Shaping a nanobody against an SCO family protein

The target, an SCO family protein from Alphaproteobacteria: MIFGIRHLRAPFTARIAMLICTGFLIAALPGCDEDDSWNETDIAGTLPPLDFTMTRAEDGRTVTASDYRGRIVLLYFGYTFCPDVCPTTLSSVTAALDRLGGKASKAQVLFVTVDPARDDSAVLKRYADAFGARVDALRGTPAQLSALAKRYRVAYSVRPETEDRPYEVSHGSAVYVFDRSGEIRLLASSLATGEADVDGLAADLSRLIEGRFQSGWVGRLLTMIGMPA

The starting binder, a nanobody (VHH) of 117 residues: QVQLQESGGGLVQPGGSLRLSCAASGSISRITFMGWYRQAPGKQREPVAISLGPGITRYAEPVKGRFTISRDNAQNKVYLQMNSLKPEDTAVYYCWLFILGGVGASWGQGTQVTVSS

Predicted starting complex, target first:
């Protein structure tokens, strides 16, 4: 009885420590290699999780980010009087969703108006419906809109008509892509052209839906313990 | 491709009326937006009126109650009835169309509207 305990104590403690260190290294490697190749711009960890309070134009309900949890969210800011950039961007996004087939049920486009003074709920609903069932139009108070835009560093301005200048709206053209847990993942900034990479976006969305990427939790852990990227 | 041709512009006195017409040609098989934009001398192009579909129209604030947009889907035409015209309505008026799944907006060449005494 005494003989076996003394022999096992030193070798087992050294083997356990060696296995623990090996286990950490093995667990860290696969996640890093799989996350390096996105078609859109990888911005994971640069912006806070999806959070908002807005009115959904379709049904007039107050909605939050929790109403969309479990789906990939494509967040886009625009307005219904925009003649080209907004409808072209939404057309490119919906073309990418069409490529997903049945997986498209796991994605949602949120079209946020930056011009709520002119874009009422009926107008917004009709505008969103033209692009399909995966597009929800959101409207808010000036404070709600400002909070959402500031959270994601979206610049916009609305300048009322003057004697010398027509009513002007400016906004960023980028689409912000959040994973199914609501973490920021991608920035799509070239969707308003005839050369938009619709297939690349669809591939990225499919990868996000299937979870074939390093989670933000794992990436944060690696950063905290000083592992290289 | 879709081509757009405007007509019905001209010179009119303040308080007068004009009716702009736009004929679209080509394949218009998908749901589209149609409407009118204008550009005054030295200013940026601005929306006037858009049709988002049957019975759903939007007007810029300066033209509300004075202008009426309408569509003839059978003839692929859109119209702008402009009443109570003001000197501030002086601009080139552009027909506009968006085709879902297209490469962008389609524009007419414009028709001049001049409101002057």
């Amino acid at each position: 009885m005494i003989f076996g305990i003394r022999h096992l104590r030193a070798p087992f403690t050294a083997r356990i420590a060696m296995l623990i260190c090996t286990g950490f290294l093995i667990a860290a490697l696969p996640g890093c290699d799989e996350d390096d190749s996105w078609n859109e711009t990888d911005i994971a960890g640069t912006l806070p999780p999806l959070d908002f309070t807005m009115t959904r134009a379709e049904d007039g309900r107050t909605v939050t980010a929790s109403d969309y949890r479990g789906r990939i969210v494509l967040l886009y800011f625009g307005y219904t009087f925009c003649p080209d950039v907004c409808p072209t961007t939404l057309s490119s996004v919906t073309a990418a969703l069409d490529r997903l087939g049945g997986k498209a049920s796991k994605a949602q486009v949120l079209f946020v108006t930056v011009d709520p003074a002119r874009d009422d709920s009926a107008v917004l609903k009709r505008y969103a419906d033209a692009f399909g069932a995966r597009v929800d139009a959101l409207r808010g108070t000036p404070a709600q809109l400002s909070a959402l835009a500031k959270r994601y560093r979206v610049a916009y301005s609305v300048r009322p008509e003057t004697e010398d200048r027509p009513y002007e709206v400016s906004h960023g053209s980028a689409v912000y892509v959040f994973d199914r847990s609501g973490e920021i993942r991608l920035l799509a900034s070239s969707l308003a052209t005839g050369e938009a990479d619709v297939d690349g976006l669809a591939a990225d969305l499919s990868r996000l839906i299937e979870g074939r990427f390093q989670s933000g939790w794992v990436g944060r852990l690696l950063t905290m313990i000083g592992m290289p990227a | 491709q879709v081509q757009l041709q405007e007509s019905g512009g001209g010179l009119v006195q303040p308080g007068g009326s004009l009716r702009l017409s736009c004929a679209a040609s080509g394949s218009i098989s998908r749901i589209t937006f149609m409407g009118w934009y204008r550009q005054a001398p030295g200013k940026q192009r601005e929306p006037v009126a858009i049709s988002l579909g049957p019975g759903i129209t939007r007007y810029a604030e300066p033209v509300k109650g004075r202008f009426t947009i309408s569509r003839d889907n059978a003839q692929n035409k859109v119209y702008l009835q402009m009443n109570s015209l003001k000197p501030e309505d002086t601009a080139v008026y552009y027909c506009w169309l968006f085709i879902l799944g297209g490469v962008g907006a389609s524009w007419g060449q414009g028709t001049q509207v001049t409101v002057s005494s």

The site on the target comprised a loop from T80 to D84, the helical residues P87, T88 and S91, and a helical surface bearing V123, R126, Y127, A130 and F131, with other loops around the edge. The binder met it with all three complementarity-determining regions (CDRs) and part of its framework. Residues are numbered sequentially along each chain, not by an antibody scheme. All structures and binding effects described here are model predictions, not experimental findings. Each design was made from the current lead, initially the starting binder, and compared with it.

Design 1. The replacement W96→M changed a CDR3 tryptophan that lay against target P83 and hydrogen-bonded to its backbone. In the prediction, this left the binder holding the target far less tightly, and W96 was kept. No reliable bound arrangement emerged, so the methionine's contacts could not be assigned. Methionine has neither a broad ring to cover a proline nor a side-chain hydrogen-bond donor, and either loss may have mattered.

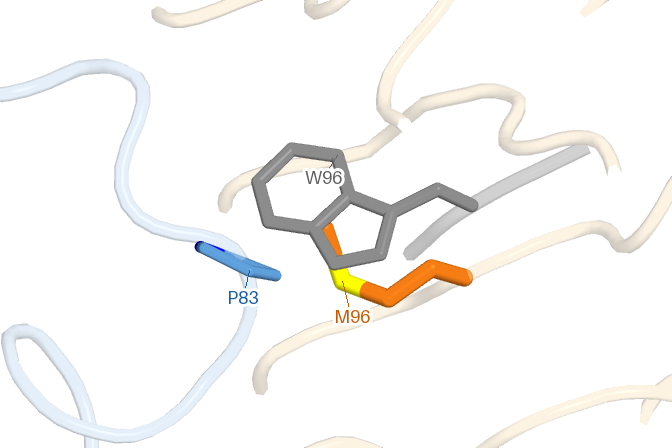
W96→M beside target P83, with the old side chain in gray, the new one in orange and the target in blue. Here and below, any dashes link polar atoms that lie close in one sampled model; only those that persist from model to model count as bonds in the text.

Design 2. In CDR2, I50→F replaced an isoleucine that rested on target F81. Introduced into this binder, it was a predicted setback for binding and was dropped. The phenylalanine also rested on F81, so the contacts alone did not explain the difference.

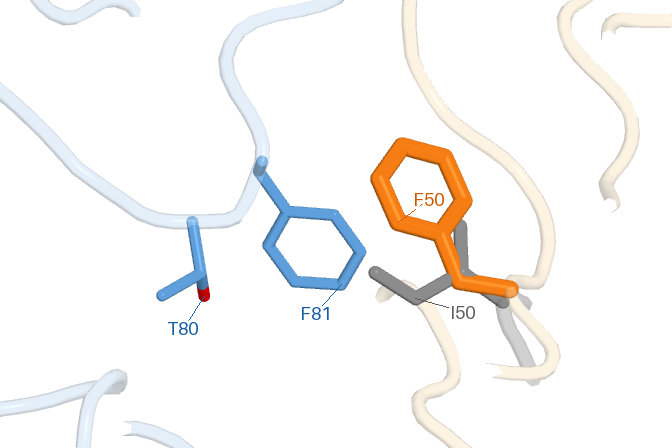
I50→F with target T80 and F81.

Design 3. L100→W enlarged a CDR3 residue that touched target S91 and F131. Relative to the current lead, the design was predicted to be a far poorer binder, and it was set aside. The tryptophan kept F131 but lost S91, while binder A105 gained a backbone hydrogen bond to target D84. The indole ring was probably too bulky to sit well against these helical residues.

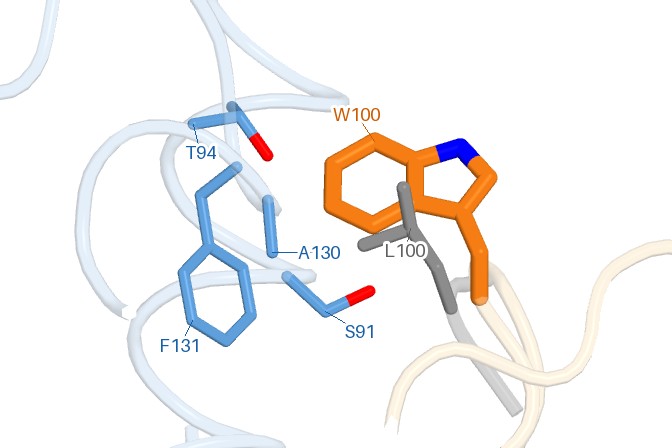
L100→W with target S91, T94, A130 and F131.

Design 4. F98→L removed a CDR3 ring that covered target P87 and T88. Modelled binding deteriorated, and F98 stayed. The leucine reached P87 and F131 but no longer T88, and binder T32 came against target A130. Leucine preserved the hydrophobic character, which suggested that the size or flat shape of the ring also counted.

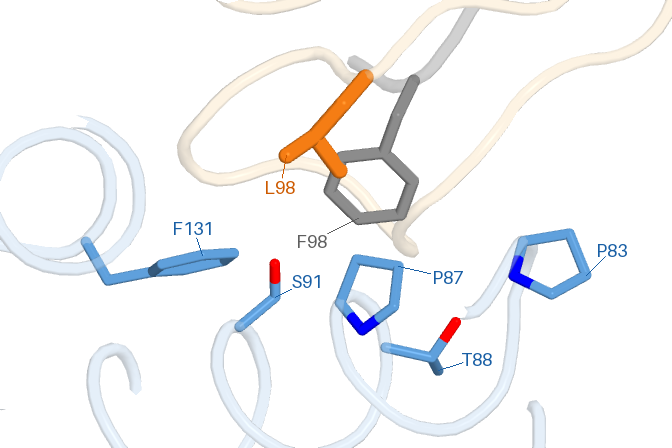
F98→L with target P83, P87, T88, S91 and F131.

Design 5. F33→L/L52→E altered two loops. F33 in CDR1 had nestled against target Y127, A130 and F131, and L52 in CDR2 had made a backbone hydrogen bond to target R126. The prediction marked this as a much worse binder, and neither replacement was kept. The complex could not be placed with confidence. A smaller side chain on the aromatic patch or a new charge nearby could have been responsible, but the two effects were not separable.

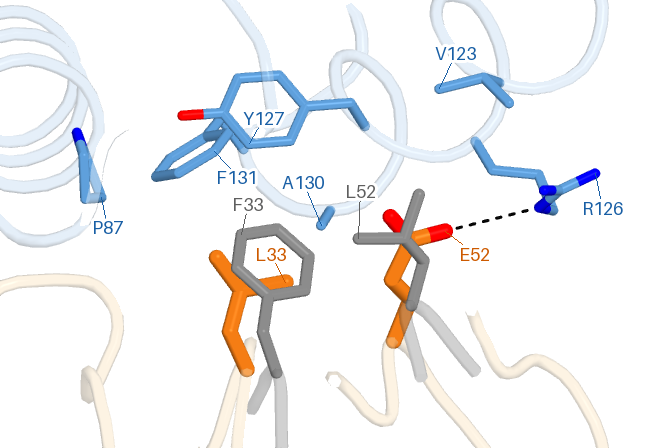
F33→L/L52→E with target P87, V123, R126, Y127, A130 and F131.

Design 6. G53→F added a large side chain to a CDR2 glycine that only grazed target R126. The binder was expected to bind less tightly as a result, so the glycine remained. The ring found no lasting partner on the target. It may have restricted the loop's backbone while offering nothing in return.

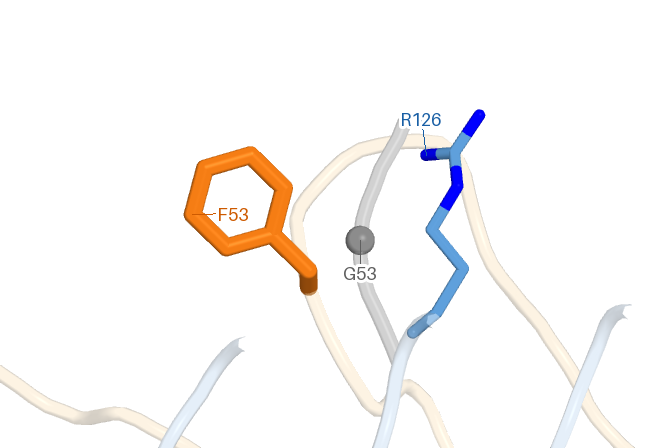
G53→F with target R126.

Design 7. G102→S changed a CDR3 glycine that had no persistent contact with the target. In this binder the replacement was a predicted improvement for binding, and the design became the current lead. The serine itself only brushed target T88 and S91. However, binder V103 now lay against target T193 and G194, and the backbone of binder G104 hydrogen-bonded to T88, although binder A105 lost its packing against target D84. The benefit was probably indirect: serine is less flexible than glycine and may have favored a loop shape that presented its neighbors to the target.

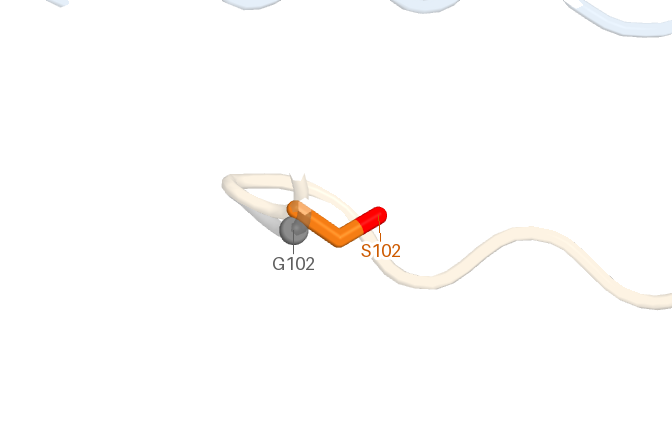
G102→S, with no target residue near enough to be drawn.

Design 8. F98→M put a flexible chain in place of the CDR3 ring, which in the current lead touched target P87, T88 and S91. Compared with that lead, the computed result was a far poorer binder, and it was discarded. The methionine retained only P87. Binder L100 also lost target F131, and binder G104 lost its hydrogen bond to T88, suggesting that the ring had supported the surrounding loop as well.

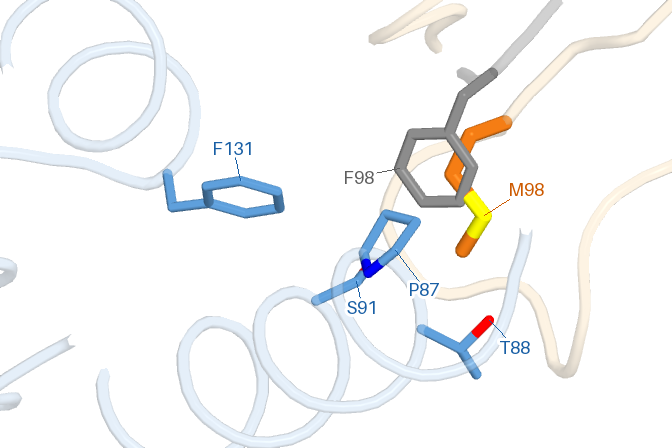
F98→M with target P87, T88, S91 and F131.

Design 9. L52→E/W96→L changed the CDR2 leucine whose backbone bonded to target R126 and the CDR3 tryptophan that covered and hydrogen-bonded to target P83. Predicted binding deteriorated sharply, and the lead was unchanged. The binder shifted on the site, with E52 against target R126, Y127 and A130, and L96 against P87. Binder T32 and P47 gained contacts, but binder Y37 and R58 lost their hydrogen bonds to the backbones of target F81 and R118, respectively. Given design 1, losing the tryptophan may have been enough to explain the result; the glutamate's share remained unknown.

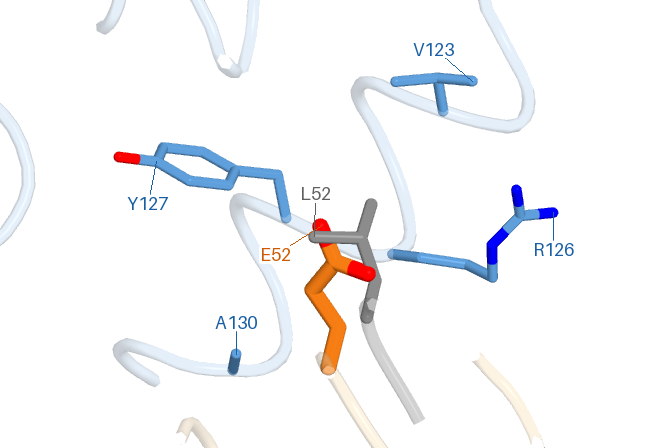
L52→E with target V123, R126, Y127 and A130.

Design 10. F98→Y/L100→F enlarged two CDR3 residues, the first lying on target P87, T88 and S91 and the second on S91 and F131. The predicted verdict was a worse binder, and the pair was not carried forward. Y98 still covered P87 and T88, and it hydrogen-bonded to S91 and the backbone of P87. F100 touched target T94 and F131, while binder R58 came close to the like charge of target R118. Crowding or repulsion may have outweighed the new hydrogen bonds, although neither replacement could be blamed alone.

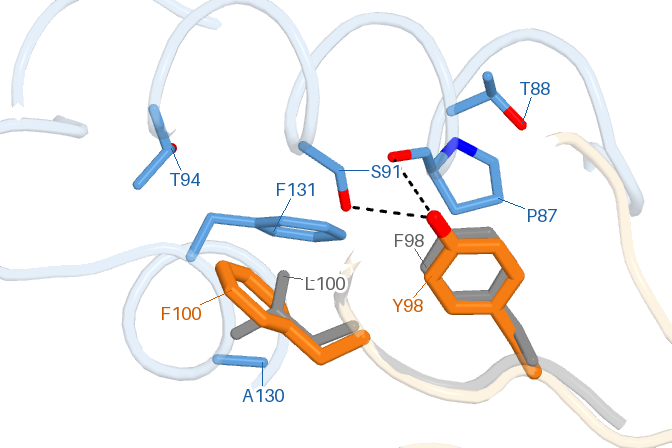
F98→Y/L100→F with target P87, T88, S91, T94, A130 and F131.

Design 11. L100→V shortened the CDR3 side chain that touched target S91 and F131. By prediction, this left the binder holding the target more tightly, and V100 joined S102 in the current lead. The valine kept F131 and exchanged S91 for A130, which binder I31 now reached too. A compact hydrophobic group probably let the loops settle against this helix, in keeping with the poorer designs that carried tryptophan or phenylalanine here.

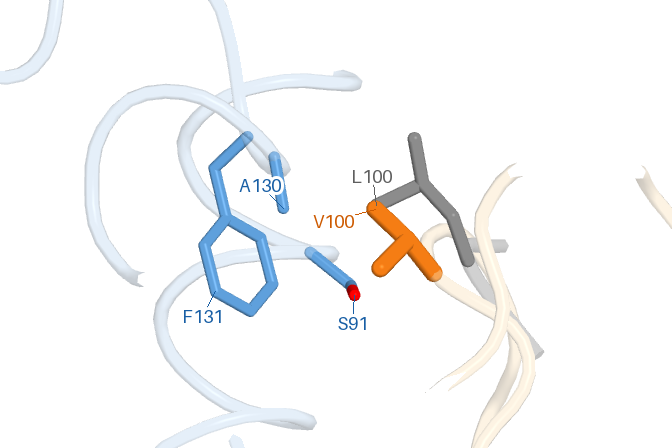
L100→V with target S91, A130 and F131.

Design 12. R58→N/A105→S changed both CDR2 and CDR3. In the current lead, R58 lay against target F81, R118 and V123, hydrogen-bonded to T80 and the backbone of R118, and formed a salt bridge with D119. A105 made a backbone hydrogen bond to target D84. Together, the replacements were an improvement for modelled binding, and both entered the lead. N58 gave up the salt bridge and the T80 bond but kept F81, V123 and the bond to the R118 backbone. S105 retained the backbone bond to D84 and added one from its hydroxyl. Binder I50, L52 and F98 gained contact with target T80, V123 and F131, respectively. The new bond to the carboxylate, the removal of a positive charge near R118, or both may have helped; neither replacement was tried alone.

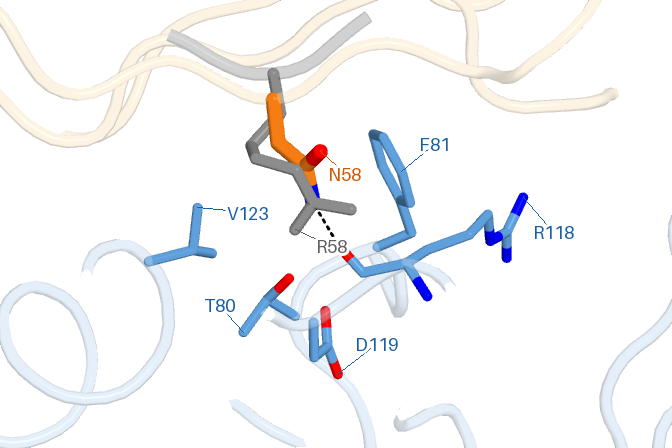
R58→N with target T80, F81, R118, D119 and V123.

Design 13. G104→S replaced the CDR3 glycine whose backbone hydrogen-bonded to target T88. Relative to the current lead, it gave a roughly equivalent binder in the prediction, and G104 was retained. The serine only skimmed target D84 and T88, the hydrogen bond disappeared, and binder V103 lost touch with target T88 and T193. The contacts did not explain why these losses cost so little.

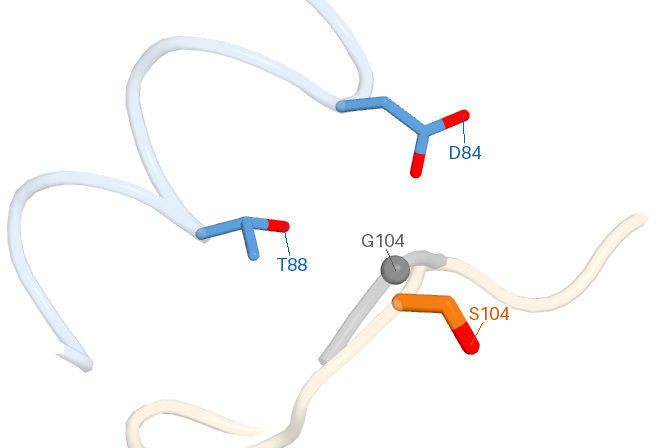
G104→S with target D84 and T88.

Design 14. L52→A trimmed the CDR2 leucine, which by now lay against target V123 and Y127 as well as making its backbone bond to R126. Computed binding deteriorated greatly, and the leucine stayed. The alanine touched only R126, without the hydrogen bond. Binder I31, I50 and F98 also lost target A130, T80 and F131, respectively. The leucine's hydrophobic bulk therefore seemed to help seat all three CDRs.

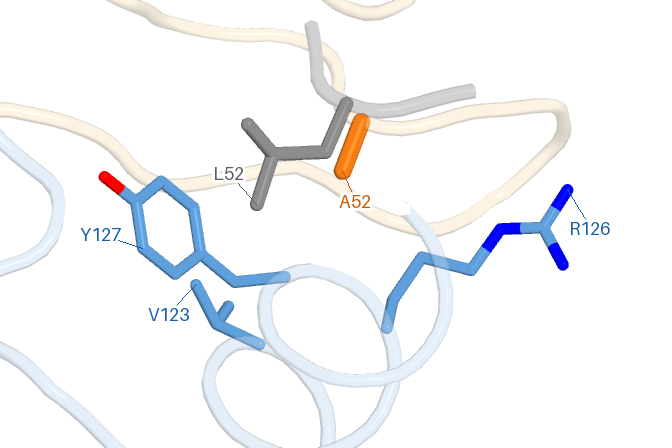
L52→A with target V123, R126 and Y127.

Design 15. F98→V placed a small branched side chain where the CDR3 ring met target P87, T88 and F131. This design was predicted to be a far worse binder and was not adopted. The valine made only glancing contact with target D84, P87, T88 and S91, and the binder shifted. Binder F33, P47 and W96 found new contacts, but Y37 lost its bond to the backbone of target F81, and I50 and L52 lost target T80 and V123. As with leucine and methionine, a side chain without the ring apparently could not fill this space.

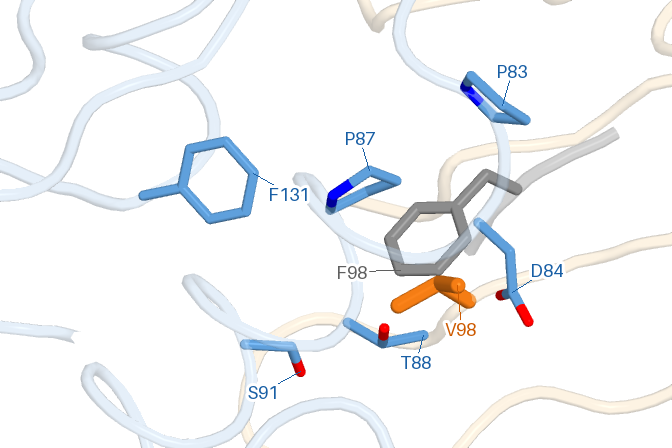
F98→V with target P83, D84, P87, T88, S91 and F131.

The best design overall was design 12, which carried R58→N/L100→V/G102→S/A105→S. It was predicted to bind far better than the starting nanobody, and its interface was modelled with confidence.

Its sequence: QVQLQESGGGLVQPGGSLRLSCAASGSISRITFMGWYRQAPGKQREPVAISLGPGITNYAEPVKGRFTISRDNAQNKVYLQMNSLKPEDTAVYYCWLFIVGSVGSSWGQGTQVTVSS

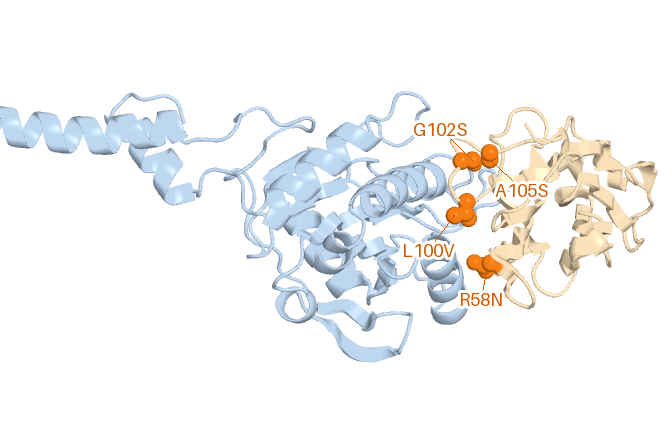
The whole final complex, with the target in pale blue, the binder in pale orange and the side chains that differ from the start as orange spheres.

Against this target, the predictions favored a binder with an aromatic and hydrophobic core: W96 on target P83, F98 across P87, T88 and F131, and L52 against V123 and Y127. Binder F33 covered target Y127, A130 and F131, although its importance was never tested alone. Target F81 was met by binder I50, where isoleucine was preferred to phenylalanine, and by the unvaried framework residues Y37 and P47.

Around that core, the predictions favored modest side chains on the binder: valine at 100 beside target A130 and F131, serine at 102, probably to shape CDR3, and the pair N58 and S105, hydrogen-bonded to the target's R118 backbone and to D84. They argued against removing the rings at 96 or 98, shrinking L52 to alanine, and adding aromatic bulk at 50, 53 or 100.